Engineer: The target is a BolA/IbaG family iron-sulfur metabolism protein from Sphingomonadales: MTVAQEMETLLKGAFAPSKLEIINDSAKHSGHSGDDGSGESHFTIVIESEHFSGVSRLNRQRKINGALGDIPGQRVHALAIKASAPDE

The starting binder is an antibody Fv: VH: QVQLVQSGAEVKKPGASVKVSCKASGYTFTDYYMNWVRQAPRQGLEWMGMIDPDDGVTRYAQKFKDRVTMTRDTSTSTVYMELSSLRSEDTAVYYCARSNNVPPSPLGLQYWGQGTLVTVSS VL: DIVMTQTPLSLSVTPGQPASISCRSSESLLSKNGINFLYWYLHKPGQPPQLLIYLASNRLSGVPDRFSGSGSGTDFTLKISRVEAEDVGVYYCMQYHKVPVTFGGGTKVEIK

Co-folded model of the target and the binder:
Amino acid sequence: MTVAQEMETLLKGAFAPSKLEIINDSAKHSGHSGDDGSGESHFTIVIESEHFSGVSRLNRQRKINGALGDIPGQRVHALAIKASAPDE
Amino acid sequence: QVQLVQSGAEVKKPGASVKVSCKASGYTFTDYYMNWVRQAPRQGLEWMGMIDPDDGVTRYAQKFKDRVTMTRDTSTSTVYMELSSLRSEDTAVYYCARSNNVPPSPLGLQYWGQGTLVTVSS
Amino acid sequence: DIVMTQTPLSLSVTPGQPASISCRSSESLLSKNGINFLYWYLHKPGQPPQLLIYLASNRLSGVPDRFSGSGSGTDFTLKISRVEAEDVGVYYCMQYHKVPVTFGGGTKVEIK
């Protein structure tokens, strides 16, 4: 199971998103510091969920990082988060 | 390191109350729910309820709702579970356990305290 | 409340042999997004329960690959491909699909 598949499973479980896209950006950072050669070091998450309604951008990031367990910072070097509610 | 450290063992008489503490460290206390689960001798695990430490809102299992109170102190990163009107069948090990603050929690109950033995005997 | 039923109640296993534990729920644990809110725990004497498998089939980081979870909906299985002495304890399934959170009755695994 890839890191992207694990993240997808966790995010679907936590937020039941209406939109979810996990973009592997690792190739864009090949050869830079933070590139561990795994092909799974850098990701962008695009996620839409009703769970984010009335939730600040900072708290959306905190909820997403929490749902991902030890993946952020340990298995994924950089994670960009684009979180929205359906009414935005 | 996430750690949940509970208060020590208690011996109580029927009809008394007990208050067990669970001190959290290694994470942002208010970002996660805290659950209480118990295990009586020769029995399985039984969920008692949970508290959102951010606003203090609780959900209790129906079996315990009239006797359990869960509270927290954000200044000490500590949750409390108080069980009143104790009976001999309340003899159990009581655990605190952390879950995500989104229901349902995708990692379930990942981090557990060490357990607190409460013995209720006449 | 969702009732969780485990079988067998106990297993006595020769070291190095496989073990299989079944868990059935009274309601489906499958979300519309294809996620099963089913968890497996090992409870060793003198220790708190430890999470092994989350969301039916995902092994928690640090859990040996001899542990695997499978199943969907109402029927779930934990398999241990080669039981070792350190695997002795009581295994519980748990659902967190709905509150109240509920556990199976447990399966005791022993070495014979």
């Amino acid at each position: 199971m890839t890191v992207a598949q694990e993240m997808e499973t966790l995010l679907k479980g936590a937020f039941a998103p209406s939109k979810l896209e996990i973009i592997n950006d690792s190739a864009k950072h090949s050869g830079h510091s933070g590139d561990d050669g795994s092909g799974e070091s850098h990701f962008t998450i695009v996620i839409e969920s009703e769970h984010f309604s009335g939730v600040s951008r900072l708290n959306r990031q905190r909820k997403i990082n929490g749902a991902l367990g030890d993946i952020p910072g340990q298995r994924v070097h950089a994670l960009a988060i684009k979180a929205s509610a359906p009414d935005e | 390191q996430v750690q949940l450290v509970q208060s020590g063992a208690e011996v109580k008489k029927p009809g008394a109350s007990v208050k067990v503490s669970c001190k959290a460290s290694g994470y942002t206390f208010t970002d996660y729910y805290m659950n209480w689960v118990r295990q009586a001798p020769r029995q399985g695990l039984e969920w008692m309820g949970m508290i959102d430490p951010d606003d203090g809102v609780t959900r209790y299992a129906q079996k315990f709702k009239d006797r359990v109170t869960m509270t927290r102190d954000t200044s000490t990163s500590t949750v409390y579970m108080e069980l009143s009107s104790l009976r001999s069948e309340d003899t159990a090990v009581y655990y605190c356990a952390r879950s995500n603050n989104v229901p349902p929690s995708p990692l379930g109950l990942q981090y557990w305290g060490q357990g607190t033995l409460v013995t209720v005997s006449s | 409340d969702i009732v969780m039923t485990q079988t067998p109640l106990s297993l006595s296993v020769t070291p190095g042999q496989p073990a299989s534990i079944s868990c059935r729920s009274s309601e489906s644990l499958l979300s519309k997004n294809g996620i099963n809110f089913l968890y497996w725990y090992l409870h060793k004497p003198g220790q708190p329960p430890q999470l092994l498998i989350y969301l039916a089939s995902n092994r928690l980081s640090g859990v040996p690959d001899r542990f695997s979870g499978s199943g969907s909906g109402t029927d779930f299985t934990l398999k241990i491909s080669r039981v070792e002495a350190e695997d002795v304890g009581v295994y519980y399934c748990m659902q967190y699909h709905k509150v109240p959170v509920t556990f199976g009755g447990g399966t005791k695994v022993e070495i014979k």

Where do they meet?

Analyst: On a largely helical surface. Numbering sequentially along the heavy chain (HC) and light chain (LC), HC Y32 and N100 meet target G66, while HC V102, P106 and L107 cover target L10, A14, F15 and A67. The LC lies mainly along target T9 to A16. All structures and outcomes here are computed, with no affinity measurements behind them.

Engineer: Could HC N101W, HC L107V and LC L55N together boost binding?

Analyst: No, they likely reduce it sharply. Originally, HC N101 grazes target K63, HC L107 rests on target L10, and LC L55 covers target T9 and L10. The candidate has no reliable placement, and no single swap can be blamed.

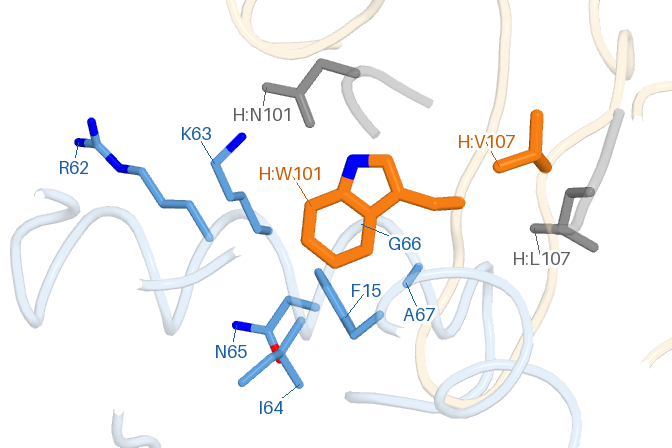
HC N101W and L107V are overlaid on the earlier pose, with old side chains gray, new ones orange, and target residues including R62, K63 and G66 blue. Dashes in these pictures mark polar contacts in a single prediction; the description keeps to bonds found in a majority of the models.

Engineer: Does the HC D54E candidate bind more tightly than the current lead?

Analyst: No, predicted binding is essentially unchanged. Neither acid holds a contact with the target, so the starting design stays.

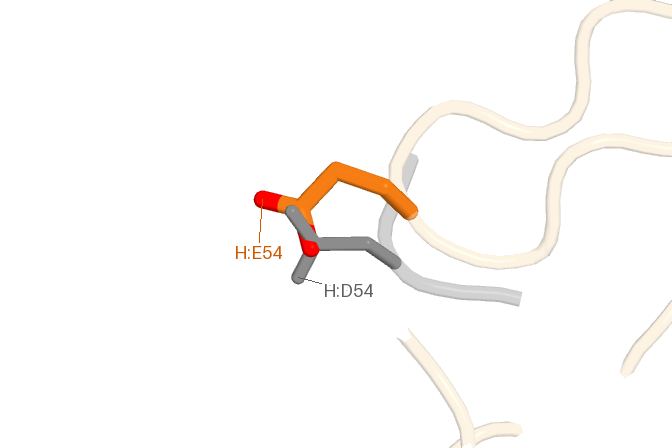
HC D54E is shown with no target residue close enough to draw.

Engineer: Consider HC Y32H. Does it raise, lower or preserve binding?

Analyst: It is predicted to preserve it, and is not kept. Histidine only brushes target G66, where tyrosine rests firmly. HC D31 gains a salt bridge to target R62 and HC N101 settles against target K63, perhaps compensating.

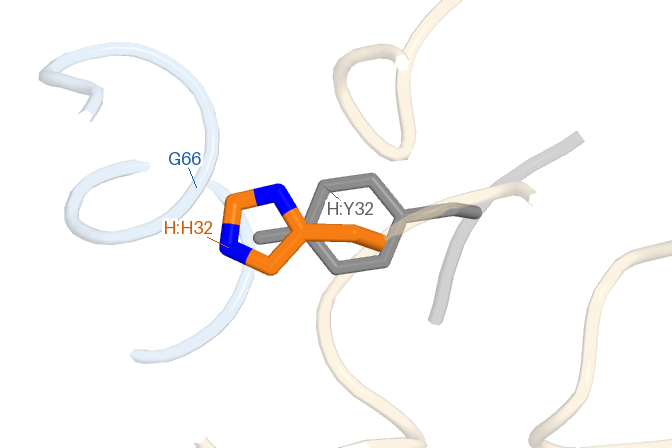
HC Y32H is shown beside target G66.

Engineer: How does HC Y32F affect the thermodynamic favourability of binding?

Analyst: It goes up in the prediction, making this the current lead. The ring stays against target G66, though HC V102 loses target A14. Glycine leaves backbone exposed for a flat ring to cover, but the contacts don't explain why dropping the hydroxyl helps.

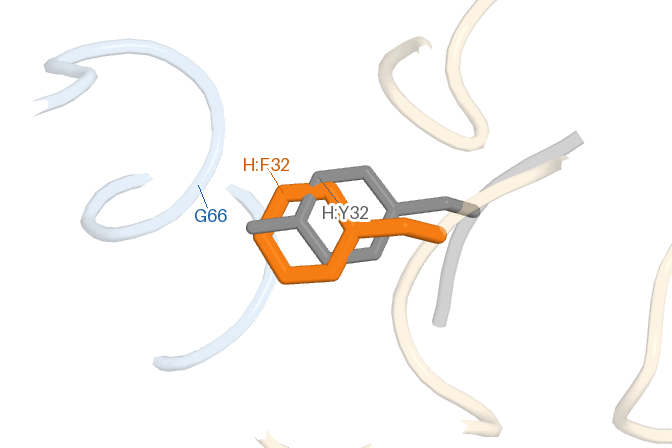
HC Y32F is shown beside target G66.

Engineer: Does LC L55I make the association less stable?

Analyst: Yes, it is modelled as far less stable. Leucine lies against target T9, whereas the isoleucine candidate cannot be placed with confidence. Branching nearer the backbone may fit poorly against this helix.

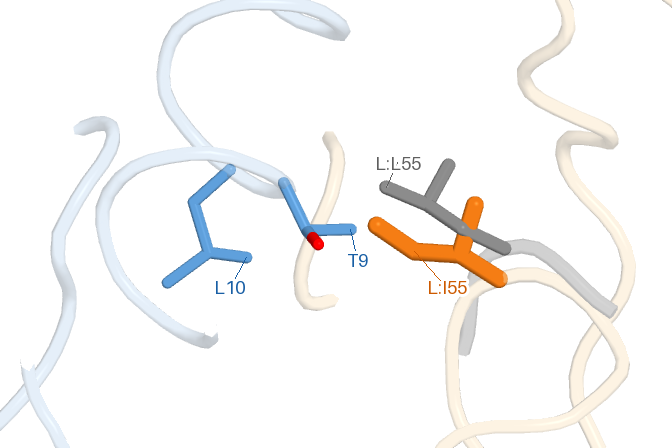
LC L55I is shown with target T9 and L10.

Engineer: What is the expected affinity change for HC D31Y, D54E and N101V together?

Analyst: A decrease. In the current lead, HC D31 touches target R62, HC N101 hydrogen-bonds to target K63, and HC D54 has no stable partner. Losing that bond might matter, but the candidate's placement is too uncertain to tell.

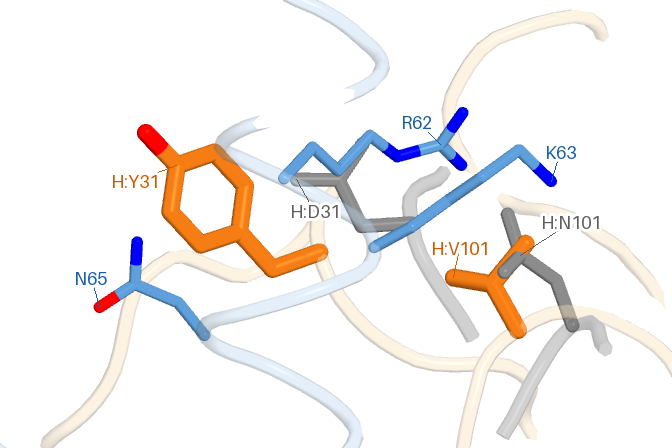
HC D31Y and N101V are shown with target R62, K63 and N65.

Engineer: Could HC D31Y alone boost binding?

Analyst: No, binding likely stays level, so the current lead stands. Tyrosine keeps target R62 and also reaches N65. HC F32 adds target G69, HC N100 adds target A67, and HC D54 forms a salt bridge with target R62. Losing the hydrogen bond from HC N101 to target K63 may offset these gains.

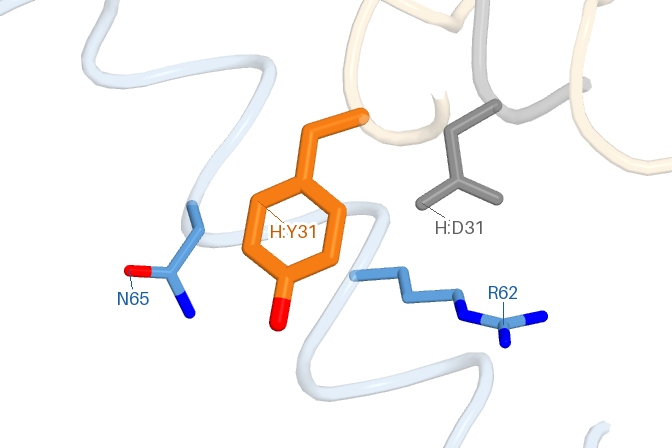
HC D31Y is shown with target R62 and N65.

Engineer: Does a candidate with HC D31Y, N100P and Q110D bind more tightly than the current lead?

Analyst: Yes, it is predicted to, and all three carry forward. Tyrosine again spans target R62 and N65. Proline trades a hydrogen bond to the target G66 backbone for close contact with G66 and A67, small residues that may suit its compact ring. HC 110, formerly just brushing target D70, now puts a like charge near it, while HC R98 gains a salt bridge to that same aspartate. Since HC D31Y alone is neutral, the gain seems to need at least one of the other swaps.

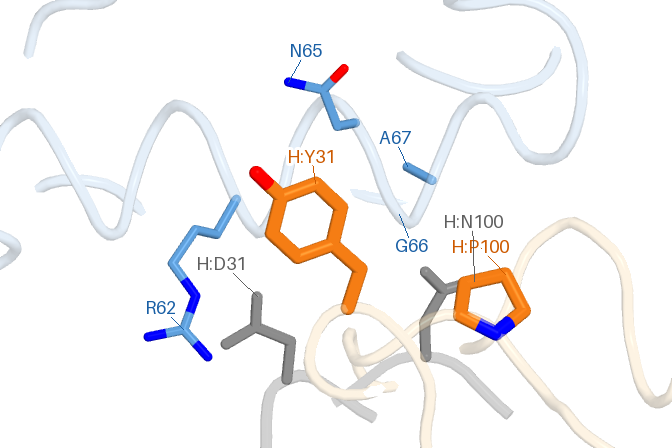
HC D31Y and N100P are shown with target R62, N65, G66 and A67.

Engineer: How does HC N101V affect the favourability of binding?

Analyst: Computed favourability goes up, and the swap is kept. Asparagine leans on target K63, while valine meets target R62, which also gains a salt bridge from HC D52. With asparagine's hydrogen bond already gone, a small nonpolar group beside the arginine may cost little and fit better.

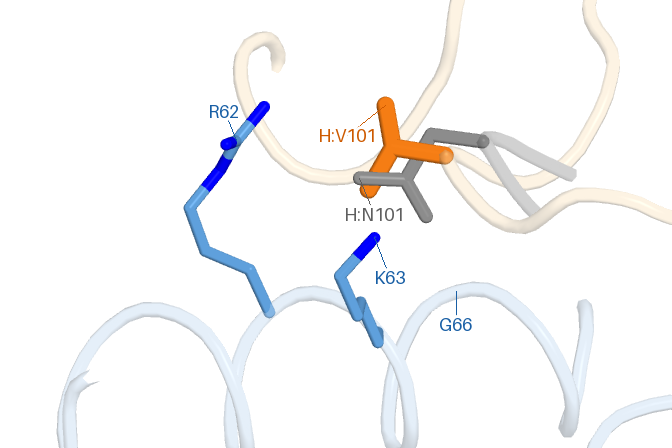
HC N101V is shown with target R62, K63 and G66.

Engineer: Does HC F32L make the association less stable?

Analyst: Yes, predicted stability falls steeply. Phenylalanine covers target G66 and G69, and with leucine no dependable pose emerges. A branched side chain probably cannot replace a flat face over these glycines.

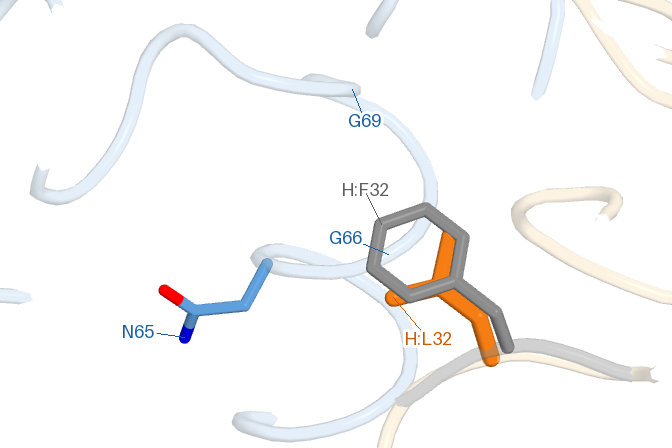
HC F32L is shown with target N65, G66 and G69.

Engineer: What affinity change is expected for HC F32W?

Analyst: A large predicted decrease. Tryptophan still covers target G66 and G69, but HC D54 loses its salt bridge to target R62. The bigger ring may disturb the neighbouring fit, so being aromatic seems insufficient.

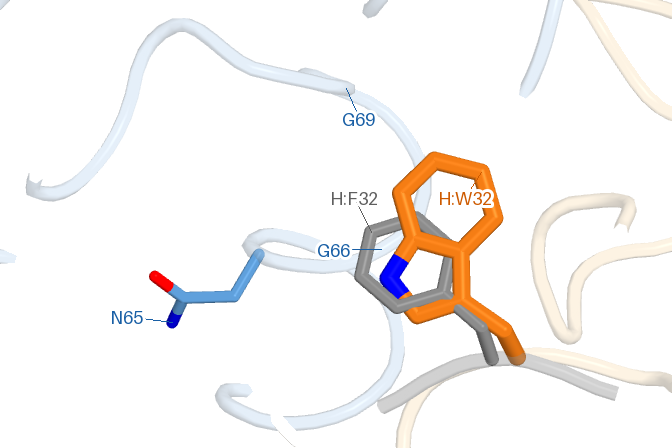
HC F32W is shown with target N65, G66 and G69.

Engineer: Could HC P100Q boost binding?

Analyst: No, it likely reduces it greatly. Proline sits against target G66 and A67, while the glutamine candidate has no trustworthy placement. A longer, flexible side chain may sacrifice both that fit and the loop's shape.

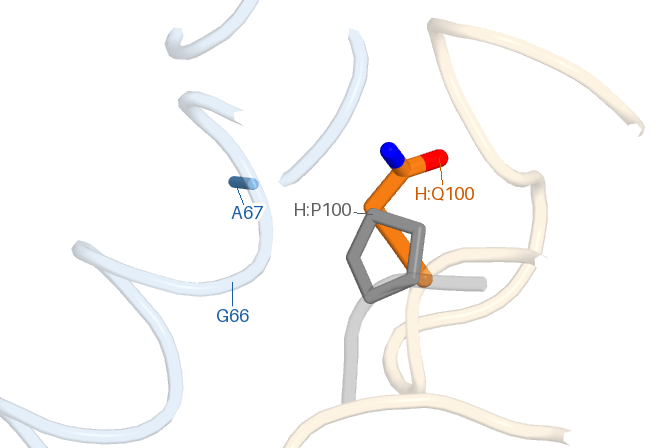
HC P100Q is shown with target G66 and A67.

Engineer: With HC V101E, P104W and P106M, is binding tighter than in the current lead?

Analyst: No, it is predicted to be far weaker. In the current lead, HC V101 meets target R62, HC P104 skims target G13 and A14, and HC P106 nestles among target L10, A14 and A67. The candidate's pose is unresolved. Replacing two prolines could reshape the loop, but the three effects cannot be separated.

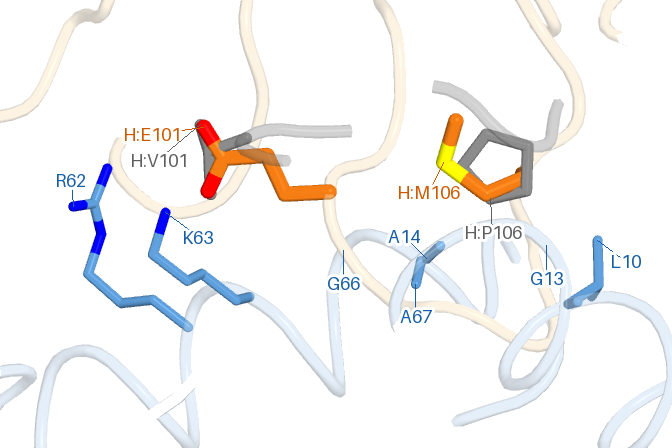
HC P106M and V101E are overlaid on the earlier pose, with target residues including L10, A14, R62 and A67.

Engineer: Consider HC D54E on the current lead. Does it raise, lower or preserve binding?

Analyst: It raises predicted binding and is kept. Unlike in the starting design, this position now touches target R62. Glutamate keeps that contact but loses the salt bridge. Elsewhere, LC N33 gains a hydrogen bond to the target K12 backbone, and HC Y111 stops resting on target D70. These mixed changes don't clearly explain the gain.

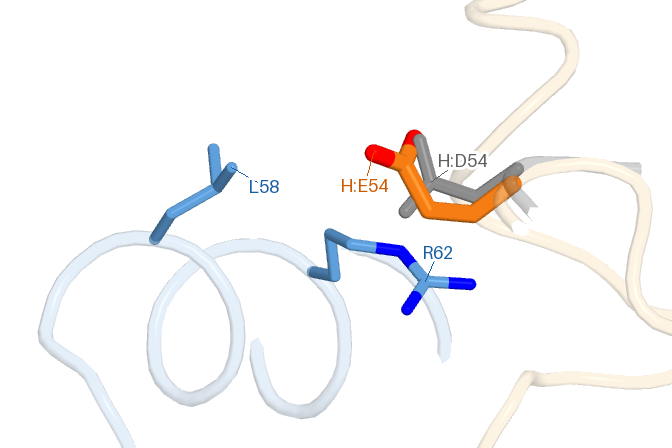
HC D54E is shown with target L58 and R62.

Engineer: How is the favourability of binding affected by HC R98K?

Analyst: It goes far down in the prediction. Arginine lightly touches target G69 and D70, and lysine holds no lasting contact. So light a touch hardly explains the drop, though arginine might also support the loop.

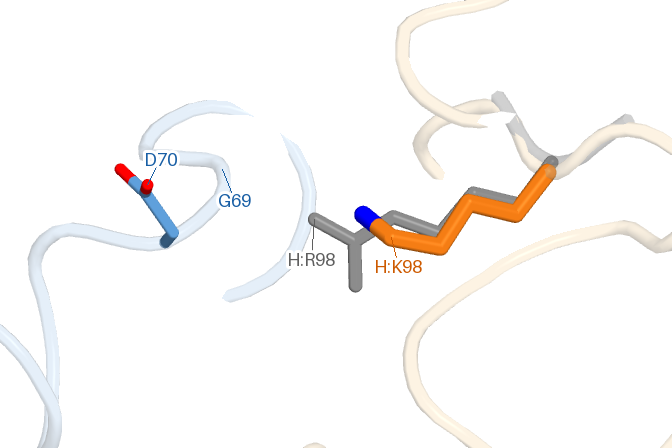
HC R98K is shown with target G69 and D70.

Engineer: Does HC P103F make the association less stable?

Analyst: No, the modelled association becomes more stable, and the swap is kept. Neither residue consistently touches the target. HC V102 shifts from target K63 to A14, and LC N33 loses its bond to target K12, so the benefit may come indirectly through loop shape.

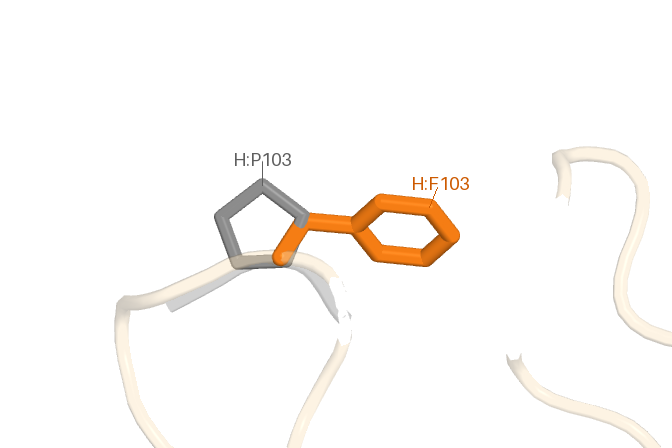
HC P103F is shown with no target residue close enough to draw.

Engineer: Which design is best overall?

Analyst: The one carrying HC D31Y, Y32F, D54E, N100P, N101V, P103F and Q110D. It is predicted to bind far better than the start, with a confidently modelled interface: VH: QVQLVQSGAEVKKPGASVKVSCKASGYTFTYFYMNWVRQAPRQGLEWMGMIDPEDGVTRYAQKFKDRVTMTRDTSTSTVYMELSSLRSEDTAVYYCARSPVVFPSPLGLDYWGQGTLVTVSS VL: DIVMTQTPLSLSVTPGQPASISCRSSESLLSKNGINFLYWYLHKPGQPPQLLIYLASNRLSGVPDRFSGSGSGTDFTLKISRVEAEDVGVYYCMQYHKVPVTFGGGTKVEIK

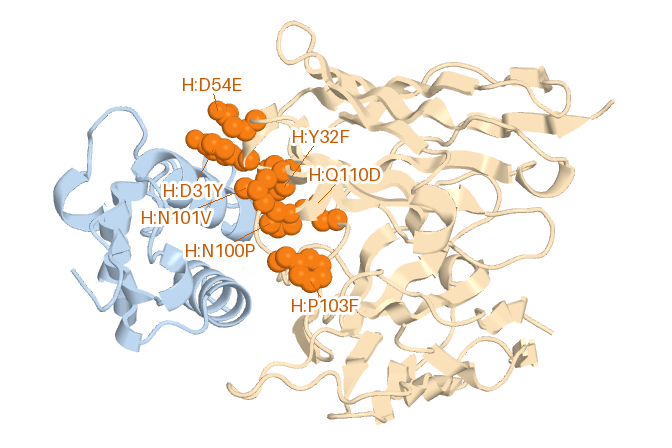
The whole complex is shown with the target pale blue, the binder pale orange, and side chains that differ from the start as orange spheres.

Engineer: What does this target want from a binder?

Analyst: The predictions favour close-fitting rings over target G66, A67 and G69, namely phenylalanine at HC 32 and proline at HC 100. Around target R62 they favour aromatic HC Y31, small nonpolar HC V101, and the acids HC D52 and E54, with D52 making the salt bridge. Context matters, since the swaps at HC 31, 54 and 101 together lower predicted binding in a design without HC P100 and D110.

Nonpolar HC V102, P106 and L107 cover the patch around target L10 and A14, LC Y54 lies on target T9 and L10, and HC Y111 hydrogen-bonds to target D70. The predictions also favour phenylalanine at HC 103, despite its lack of steady contact. They argue against leucine or tryptophan at HC 32, glutamine at HC 100, and even the conservative-looking HC R98K and LC L55I.